Designing a minibinder against a cupin domain

The target is a cupin type-2 domain-containing protein from Pseudomonadota, possibly a single domain of it. Its binding site combines strands, which carry hydrophobic and polar side chains, with neighboring loops. The binder is a helical protein of 85 residues. All structures here are computed, and computation rather than experiment decides whether a change strengthens, weakens or maintains binding.

Target sequence: MSDCKNHENTCNAKKGTHFTAYESGSRKDWPAHTVELPGLGEIPGKHFLKAMLGFTGCEISINSMASGAGMPIYHQHQQNEEIYIFIQGKGQLQVDGEVIVVQEGTIVRIAPNGERTWRNNSNEPLLYIIVQVRENSLNQYGLGDAKVPDKAVVWPS

Starting binder: GSVIRRASRLLTKLLREIIENEDNEDGQKEAIRKFFDSDELKEVLKELEENPEFKSNSVFQVLKKFQGKEPDDILEYLDFFLQTF

Backbone model:
């Protein structure tokens, strides 16, 4: 295995007791991300973060879809909602037959039963992040989840 | 009809069967073997390969990656494909 092109969770990561920090590179590097599948070779334009960083509450993928490409089927989820965050390029997302033009800054939440597919009908790469998380799972947040240590903030030199 | 629509229908049918057999890996592998042995798929793939306009088509690209592969490898790819959701 070369250069951690698969979903190995220790490559290119800085770890502390309560964190893992991973450098995914600049957006120009995203089309070169791959997932290696034995017997089928490398699949470009996709990188899963859950295993790499140790997520327990969601999956996040970093995605690049080439010009003219698209998802070949519709699909839904049973329990998970998804948030699509489009950061570069343009394309189309279809949910329950309704077409949404997507571009840099478009954010779409899709409920589990939403029948979706999407494509890059442009001539440049479409870059996006997908967050997959169980619907109704954020039950403790804000003041209900925060603690404030008794110490002043200090930044080294 | 449209060869792309036929290809999409065939892929959809396979994925639905694999999901229906989620607790039965042998059934999933058998569904994959039957899918790639079918005359309909062979006709669809031949038609797609013969027409350059479909060279970059996403359904065709998925089906091409499966040609000549073992069911275990195809199942792993389909699991990956579903994770892109």
């Amino acid at each position: 295995m070369s250069d951690c092109k698969n979903h190995e969770n220790t490559c290119n990561a800085k770890k502390g007791t309560h964190f893992t920090a991973y450098e995914s590179g600049s957006r120009k590097d995203w089309p070169a991300h791959t997932v290696e599948l034995p017997g089928l070779g490398e699949i470009p334009g996709k990188h899963f973060l859950k295993a790499m960083l140790g997520f327990t509450g969601c999956e996040i993928s970093i995605n690049s879809m080439a010009s003219g490409a698209g998802m070949p089927i519709y699909h839904q989820h049973q329990q998970n909602e998804e948030i699509y965050i489009f950061i570069q390029g343009k394309g189309q997302l279809q949910v329950d037959g309704e077409v949404i033009v997507v571009q840099e800054g478009t954010i779409v939440r899709i409920a589990p039963n939403g029948e979706r597919t999407w494509r890059n009908n442009s001539n440049e790469p479409l870059l996006y992040i997908i967050v997959q998380v169980r619907e109704n799972s954020l039950n403790q947040y804000g003041l209900g989840d925060a603690k404030v240590p008794d110490k002043a903030v200090v930044w080294p030199s | 009809g449209s060869v792309i629509r036929r290809a999409s229908r065939l892929l959809t049918k396979l994925l639905r069967e694999i999901i229906e057999n989620e607790d039965n890996e042998d059934g999933q592998k058998e569904a994959i073997r039957k899918f790639f042995d079918s005359d309909e798929l062979k006709e669809v793939l031949k038609e797609l390969e013969e027409n350059p306009e479909f060279k970059s088509n996403s359904v065709f690209q998925v089906l091409k990656k499966f040609q000549g592969k073992e069911p275990d490898d195809i199942l792993e790819y389909l699991d990956f494909f579903l994770q892109t959701f």

Each design is compared with the parent, the best binder up to that point.

What happens with alanine in place of Leu15 and methionine in place of Phe81? The binder's Leu15, in helix 1, rests on target Ile73, while its Phe81, in helix 5, covers target Met71, Pro72 and Ile73. The pair is predicted to boost binding, and this design becomes the parent. Ala15 only grazes Ile73, Met81 keeps Pro72 and Ile73, and binder Val62 now reaches Pro72. Flexible methionine may fit this loop more easily than a rigid ring, though either replacement could be responsible.

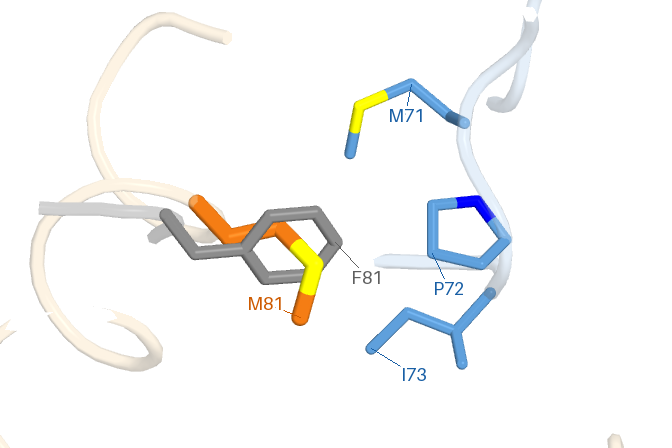
Methionine in place of Phe81 near target Met71, Pro72 and Ile73, with the old side chain gray, the new one orange and target residues blue. Dashes in these pictures mark polar contacts in a single prediction; the discussion ignores those that don't recur across predictions.

How does the binder fare with alanine in place of Val59 and isoleucine in place of Met81? Val59, in helix 4, lies against target Pro72, and Met81 against Pro72 and Ile73. The change is predicted to be neutral, so the parent stays. Ala59 hardly reaches Pro72, Ile81 merely brushes Met71, and binder Leu11 and Val62 also lose contacts with this loop. The contacts do not explain why these losses are tolerated.

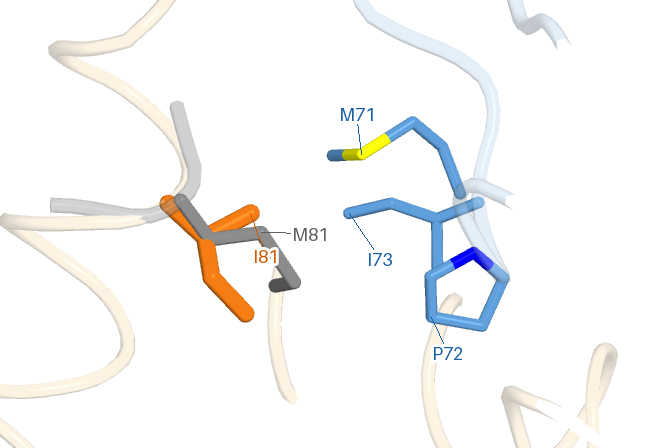
Isoleucine in place of Met81, with target Met71, Pro72 and Ile73.

What follows from tyrosine in place of Lys69 and tryptophan in place of Phe80? Lys69, in a binder loop, touches target Leu40 and hydrogen-bonds to the backbone of Gly39. Phe80, in helix 5, sits among target Val35, Leu37, Ile43, Lys46 and Phe48. Binding is predicted to be essentially unchanged, and neither replacement is kept. Tyr69 retains Leu40 without the hydrogen bond, and Trp80 retains its neighbors except Phe48. This largely hydrophobic patch seems to accept either aromatic ring.

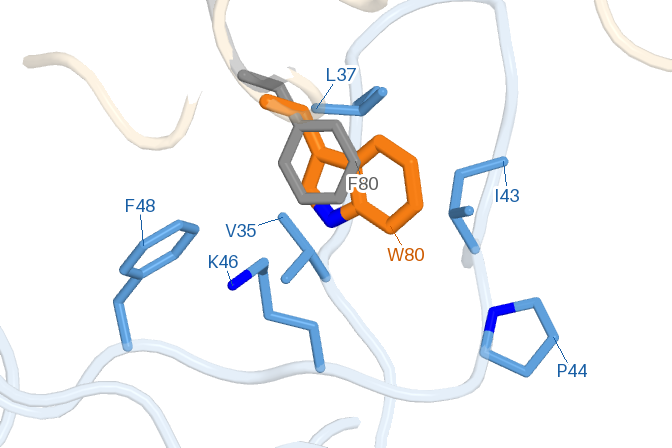
Tryptophan in place of Phe80, with target Val35, Leu37, Ile43, Pro44, Lys46 and Phe48.

What about histidine in place of Asp73 and serine in place of Phe85? The binder's Asp73, in helix 5, touches target Gly39, and its last residue, Phe85, leans on target Lys46 and Met71. These replacements are predicted to stabilize the complex and are carried forward. His73 spans Pro38 and Gly39, Ser85 meets target Trp118, and binder Thr84 gains contacts with Ser61 and Ile130, including a backbone hydrogen bond to Ser61. A smaller final residue may let the tail settle against the strands, although the histidine could also contribute.

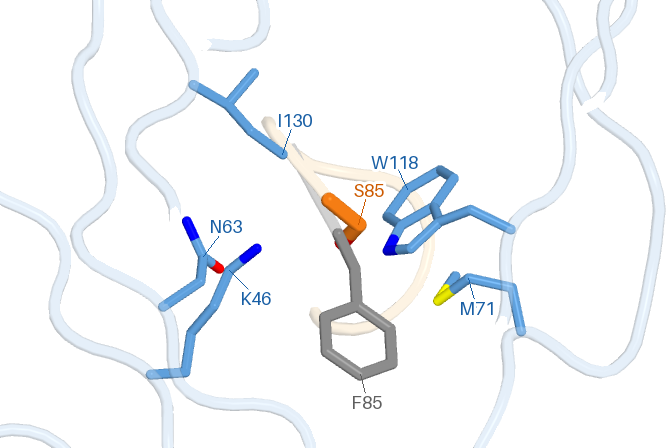
Serine in place of Phe85, with target Lys46, Asn63, Met71, Trp118 and Ile130.

What is the effect of threonine in place of Ser8 and glutamate in place of Leu11? Both lie in helix 1, where Ser8 skims target Pro72 and Leu11 nestles against Pro72 and Ile73. The design is predicted to diminish binding and is set aside. Thr8 remains peripheral, and Glu11 scarcely touches either target residue. Trading a hydrophobic contact for a charge beside nonpolar side chains is the likely cost, though it is not tested alone.

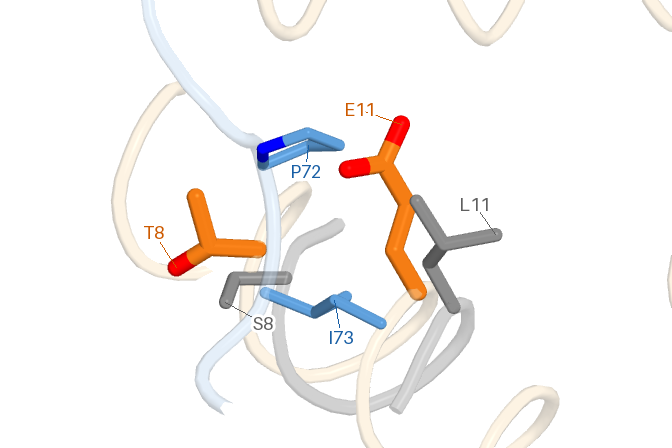
Glutamate in place of Leu11 and threonine in place of Ser8, with target Pro72 and Ile73.

How does arginine in place of Gln83 compare? This residue in the binder's tail lies on target Phe48. The replacement is predicted to be beneficial and joins the parent. Arg83 keeps that contact, and the backbone of binder Ser85 gains a hydrogen bond to target His77, while Val62 leaves Pro72. Arginine's long chain and flat, positively charged tip suit an aromatic neighbor and may help position the tail.

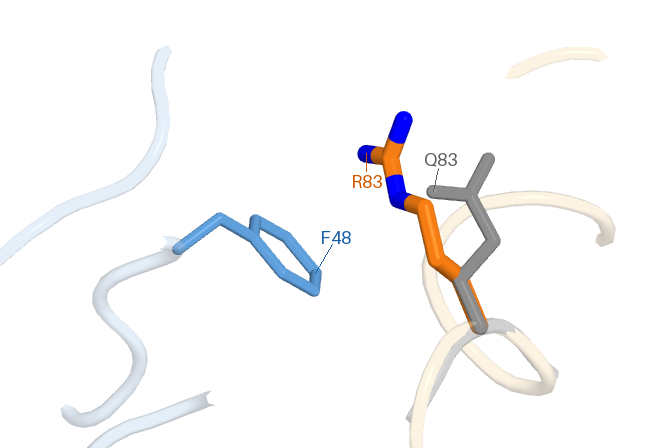
Arginine in place of Gln83, with target Phe48.

What comes of arginine in place of Lys65 and asparagine in place of Thr84? Lys65, in helix 4, just reaches target Leu40 and Ile43. Thr84 touches target Glu59, Ser61 and Ile130, and hydrogen-bonds to Gln132 and, through its backbone, to Lys46 and Ser61. Together the replacements are predicted to boost binding, and both are retained. Arg65 settles on Ile43. Asn84 gives up Gln132 but adds Phe48 and hydrogen-bonds to the backbone and side chain of Ser61. Binder Ser85 loses a bond to Lys46 and gains a backbone bond to target Arg116. An amide can both donate and accept hydrogen bonds, which may suit this strand, but the arginine may share the credit.

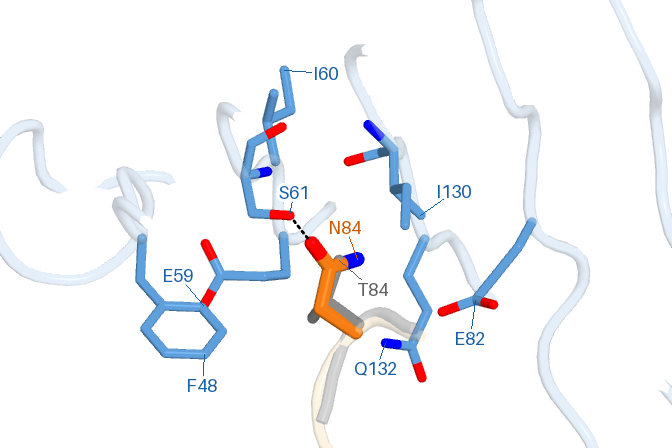
Asparagine in place of Thr84, with target Phe48, Glu59, Ser61, Ile130 and Gln132.

What happens with glutamate in place of Ser8 and methionine in place of Phe66? In the current parent, Ser8 hydrogen-bonds to the backbone of target Pro72, while Phe66, in helix 4, has no lasting target contact. The combination is predicted to be beneficial and becomes the parent. Glu8 only brushes Pro72 and Ile73, and Met66 makes no steady contact either. Binder Met81 exchanges Ile73 for Met71, and Lys69 comes to rest on Gly39. The helices may shift subtly, but the contacts offer no clear explanation.

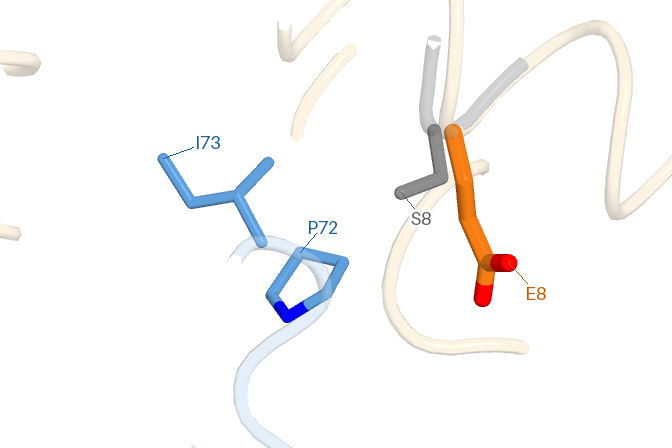
Glutamate in place of Ser8, with target Pro72 and Ile73.

How does the binder respond to tryptophan in place of Met81 and threonine in place of Ser85? Met81 contacts target Met71 and Pro72. Ser85 touches target Trp118, and its backbone hydrogen-bonds to target His75, His77, Glu82 and Arg116. This design is predicted to be strongly deleterious and is dropped. Trp81 keeps Met71 but loses Pro72, and binder Leu82 loses its backbone bond to His77. Thr85 preserves the serine's contacts and adds a bond to His75. Bulky tryptophan displacing the end of helix 5 is a plausible cause, though crowding by threonine cannot be excluded.

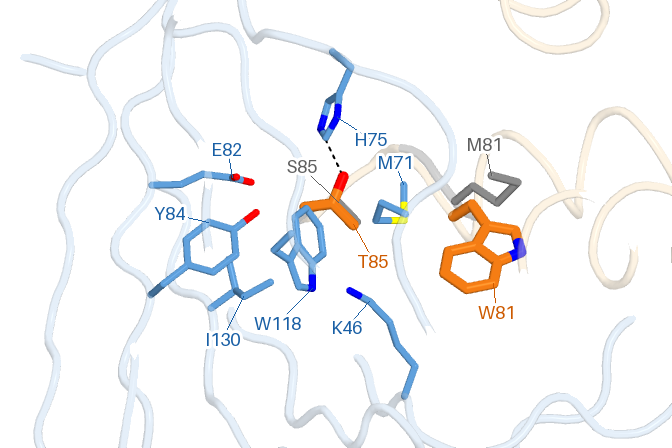
Threonine in place of Ser85 and tryptophan in place of Met81, with target residues including Met71, His75, Glu82 and Trp118.

What about phenylalanine in place of Tyr77 and aspartate in place of Ser85? The binder's Tyr77, in helix 5, lies across target Leu37 and Leu40, while Ser85 has the contacts just described. The pair is predicted to destabilize the complex, so the parent stands. Phe77 adds Ile43, and Asp85 adds a salt bridge to target Lys46 and a backbone bond to target Tyr84, while binder Lys69 loses Gly39. Burying another negative charge near target Glu82 may cost more than these gains repay, or the tyrosine hydroxyl may matter.

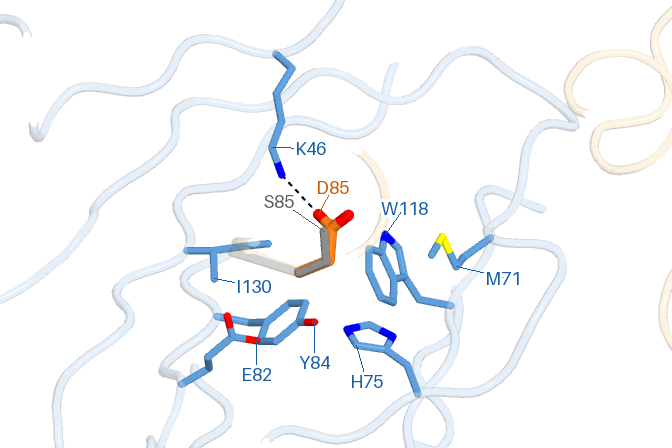
Aspartate in place of Ser85, with target residues including Lys46, His75, Glu82, Tyr84 and Trp118.

Does arginine in place of Lys13 change anything? This helix 1 residue makes no steady contact with the target. The replacement is predicted to be neutral and is not kept. Arg13 also stays clear and preserves the charge, which probably explains the result.

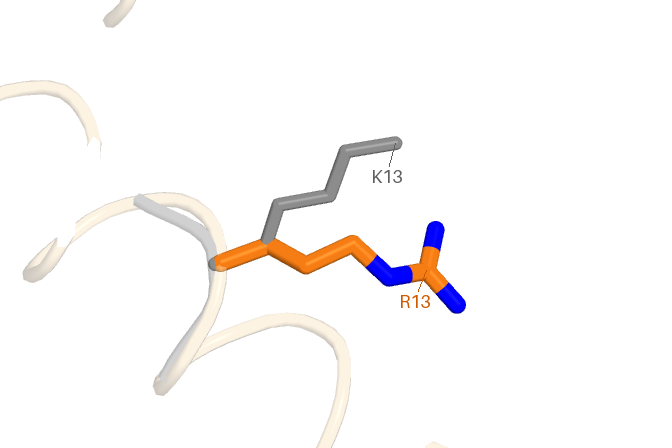
Arginine in place of Lys13, with no target residue close enough to draw.

What results from serine in place of Thr12 and valine in place of Ala15? Both helix 1 residues lightly touch target Ile73. Binding is predicted to hold steady, and the parent remains. Ser12 stays marginal, while Val15 makes fuller contact with Ile73. Extra packing at this edge apparently adds little.

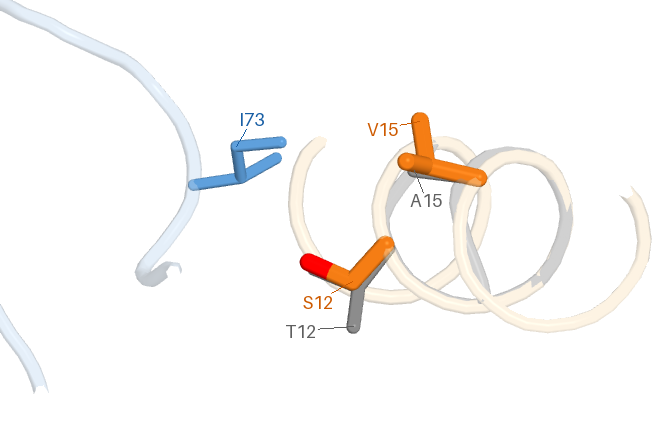
Valine in place of Ala15 and serine in place of Thr12, with target Ile73.

How does valine in place of Ile32 fare? Ile32 lies in helix 2, out of steady contact with the target. This replacement is predicted to be neutral and is left behind. Val32 likewise makes no contact, and the fold probably tolerates a slightly smaller hydrophobic residue.

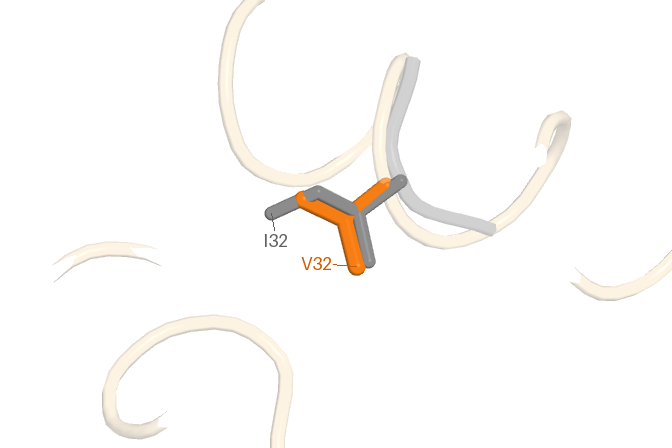
Valine in place of Ile32, with no target residue within drawing range.

What is the effect of glutamate in place of Arg5 and glutamine in place of Arg6? Neither helix 1 arginine holds on to the target. The design is predicted to preserve binding, and the parent is unchanged. The new residues also stay clear, while binder Tyr77 gains Ile43 and Lys69 loses Gly39. Charge here seems to matter little.

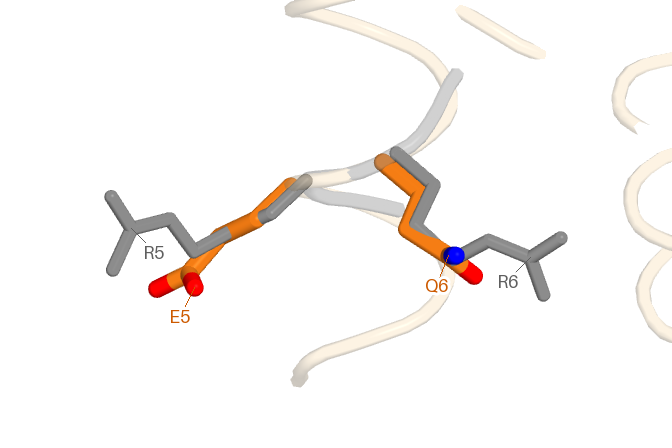
Glutamate in place of Arg5 and glutamine in place of Arg6, with no target residue near enough to show.

What happens with alanine in place of Lys34? This helix 2 lysine has no lasting target contact. The change is predicted to be neutral and is not adopted. Ala34 also lies outside the interface, where a helix-friendly residue probably disturbs little.

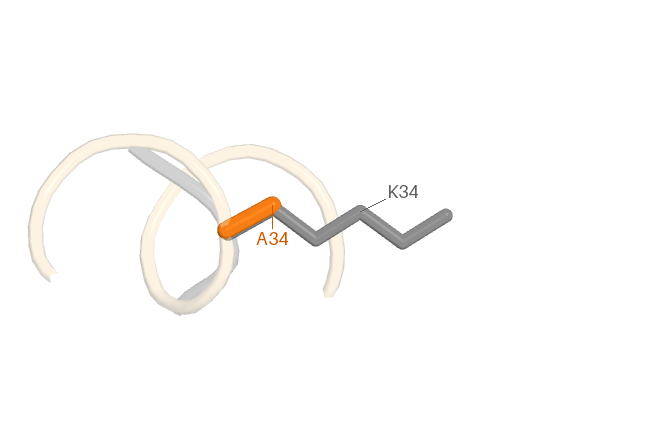
Alanine in place of Lys34, with no target residue close enough to draw.

The best design overall is the parent that emerges when Glu8 and Met66 are added. It also carries Ala15, Arg65, His73, Met81, Arg83, Asn84 and Ser85, and is predicted to bind far better than the starting binder, with a confidently modelled interface.

Final binder: GSVIRRAERLLTKLAREIIENEDNEDGQKEAIRKFFDSDELKEVLKELEENPEFKSNSVFQVLKRMQGKEPDHILEYLDFMLRNS

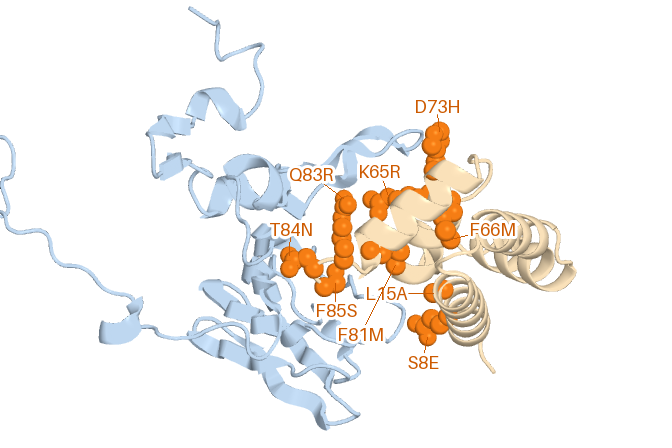
The final complex, with the target pale blue, the binder pale orange and side chains that differ from the start as orange spheres.

Against this target, the predictions favor hydrophobic packing combined with a polar tail. Aromatic residues at binder positions 77 and 80 cover the patch around target Leu37, Leu40 and Ile43, flanked by Arg65 and His73. Binder Leu11, Val59 and Met81 meet the target's loop from Met71 to Ile73, with a hydrophobic residue preferred at 11 and a moderately sized one at 81. In the tail, the favored arrangement is arginine at 83 against target Phe48, asparagine at 84 bonding to target Ser61, and a small, uncharged serine at 85 whose backbone bonds to target His75, His77, Glu82 and Arg116. The predictions argue against glutamate at 11, tryptophan at 81 and residues larger than serine at 85, although each is judged alongside another replacement.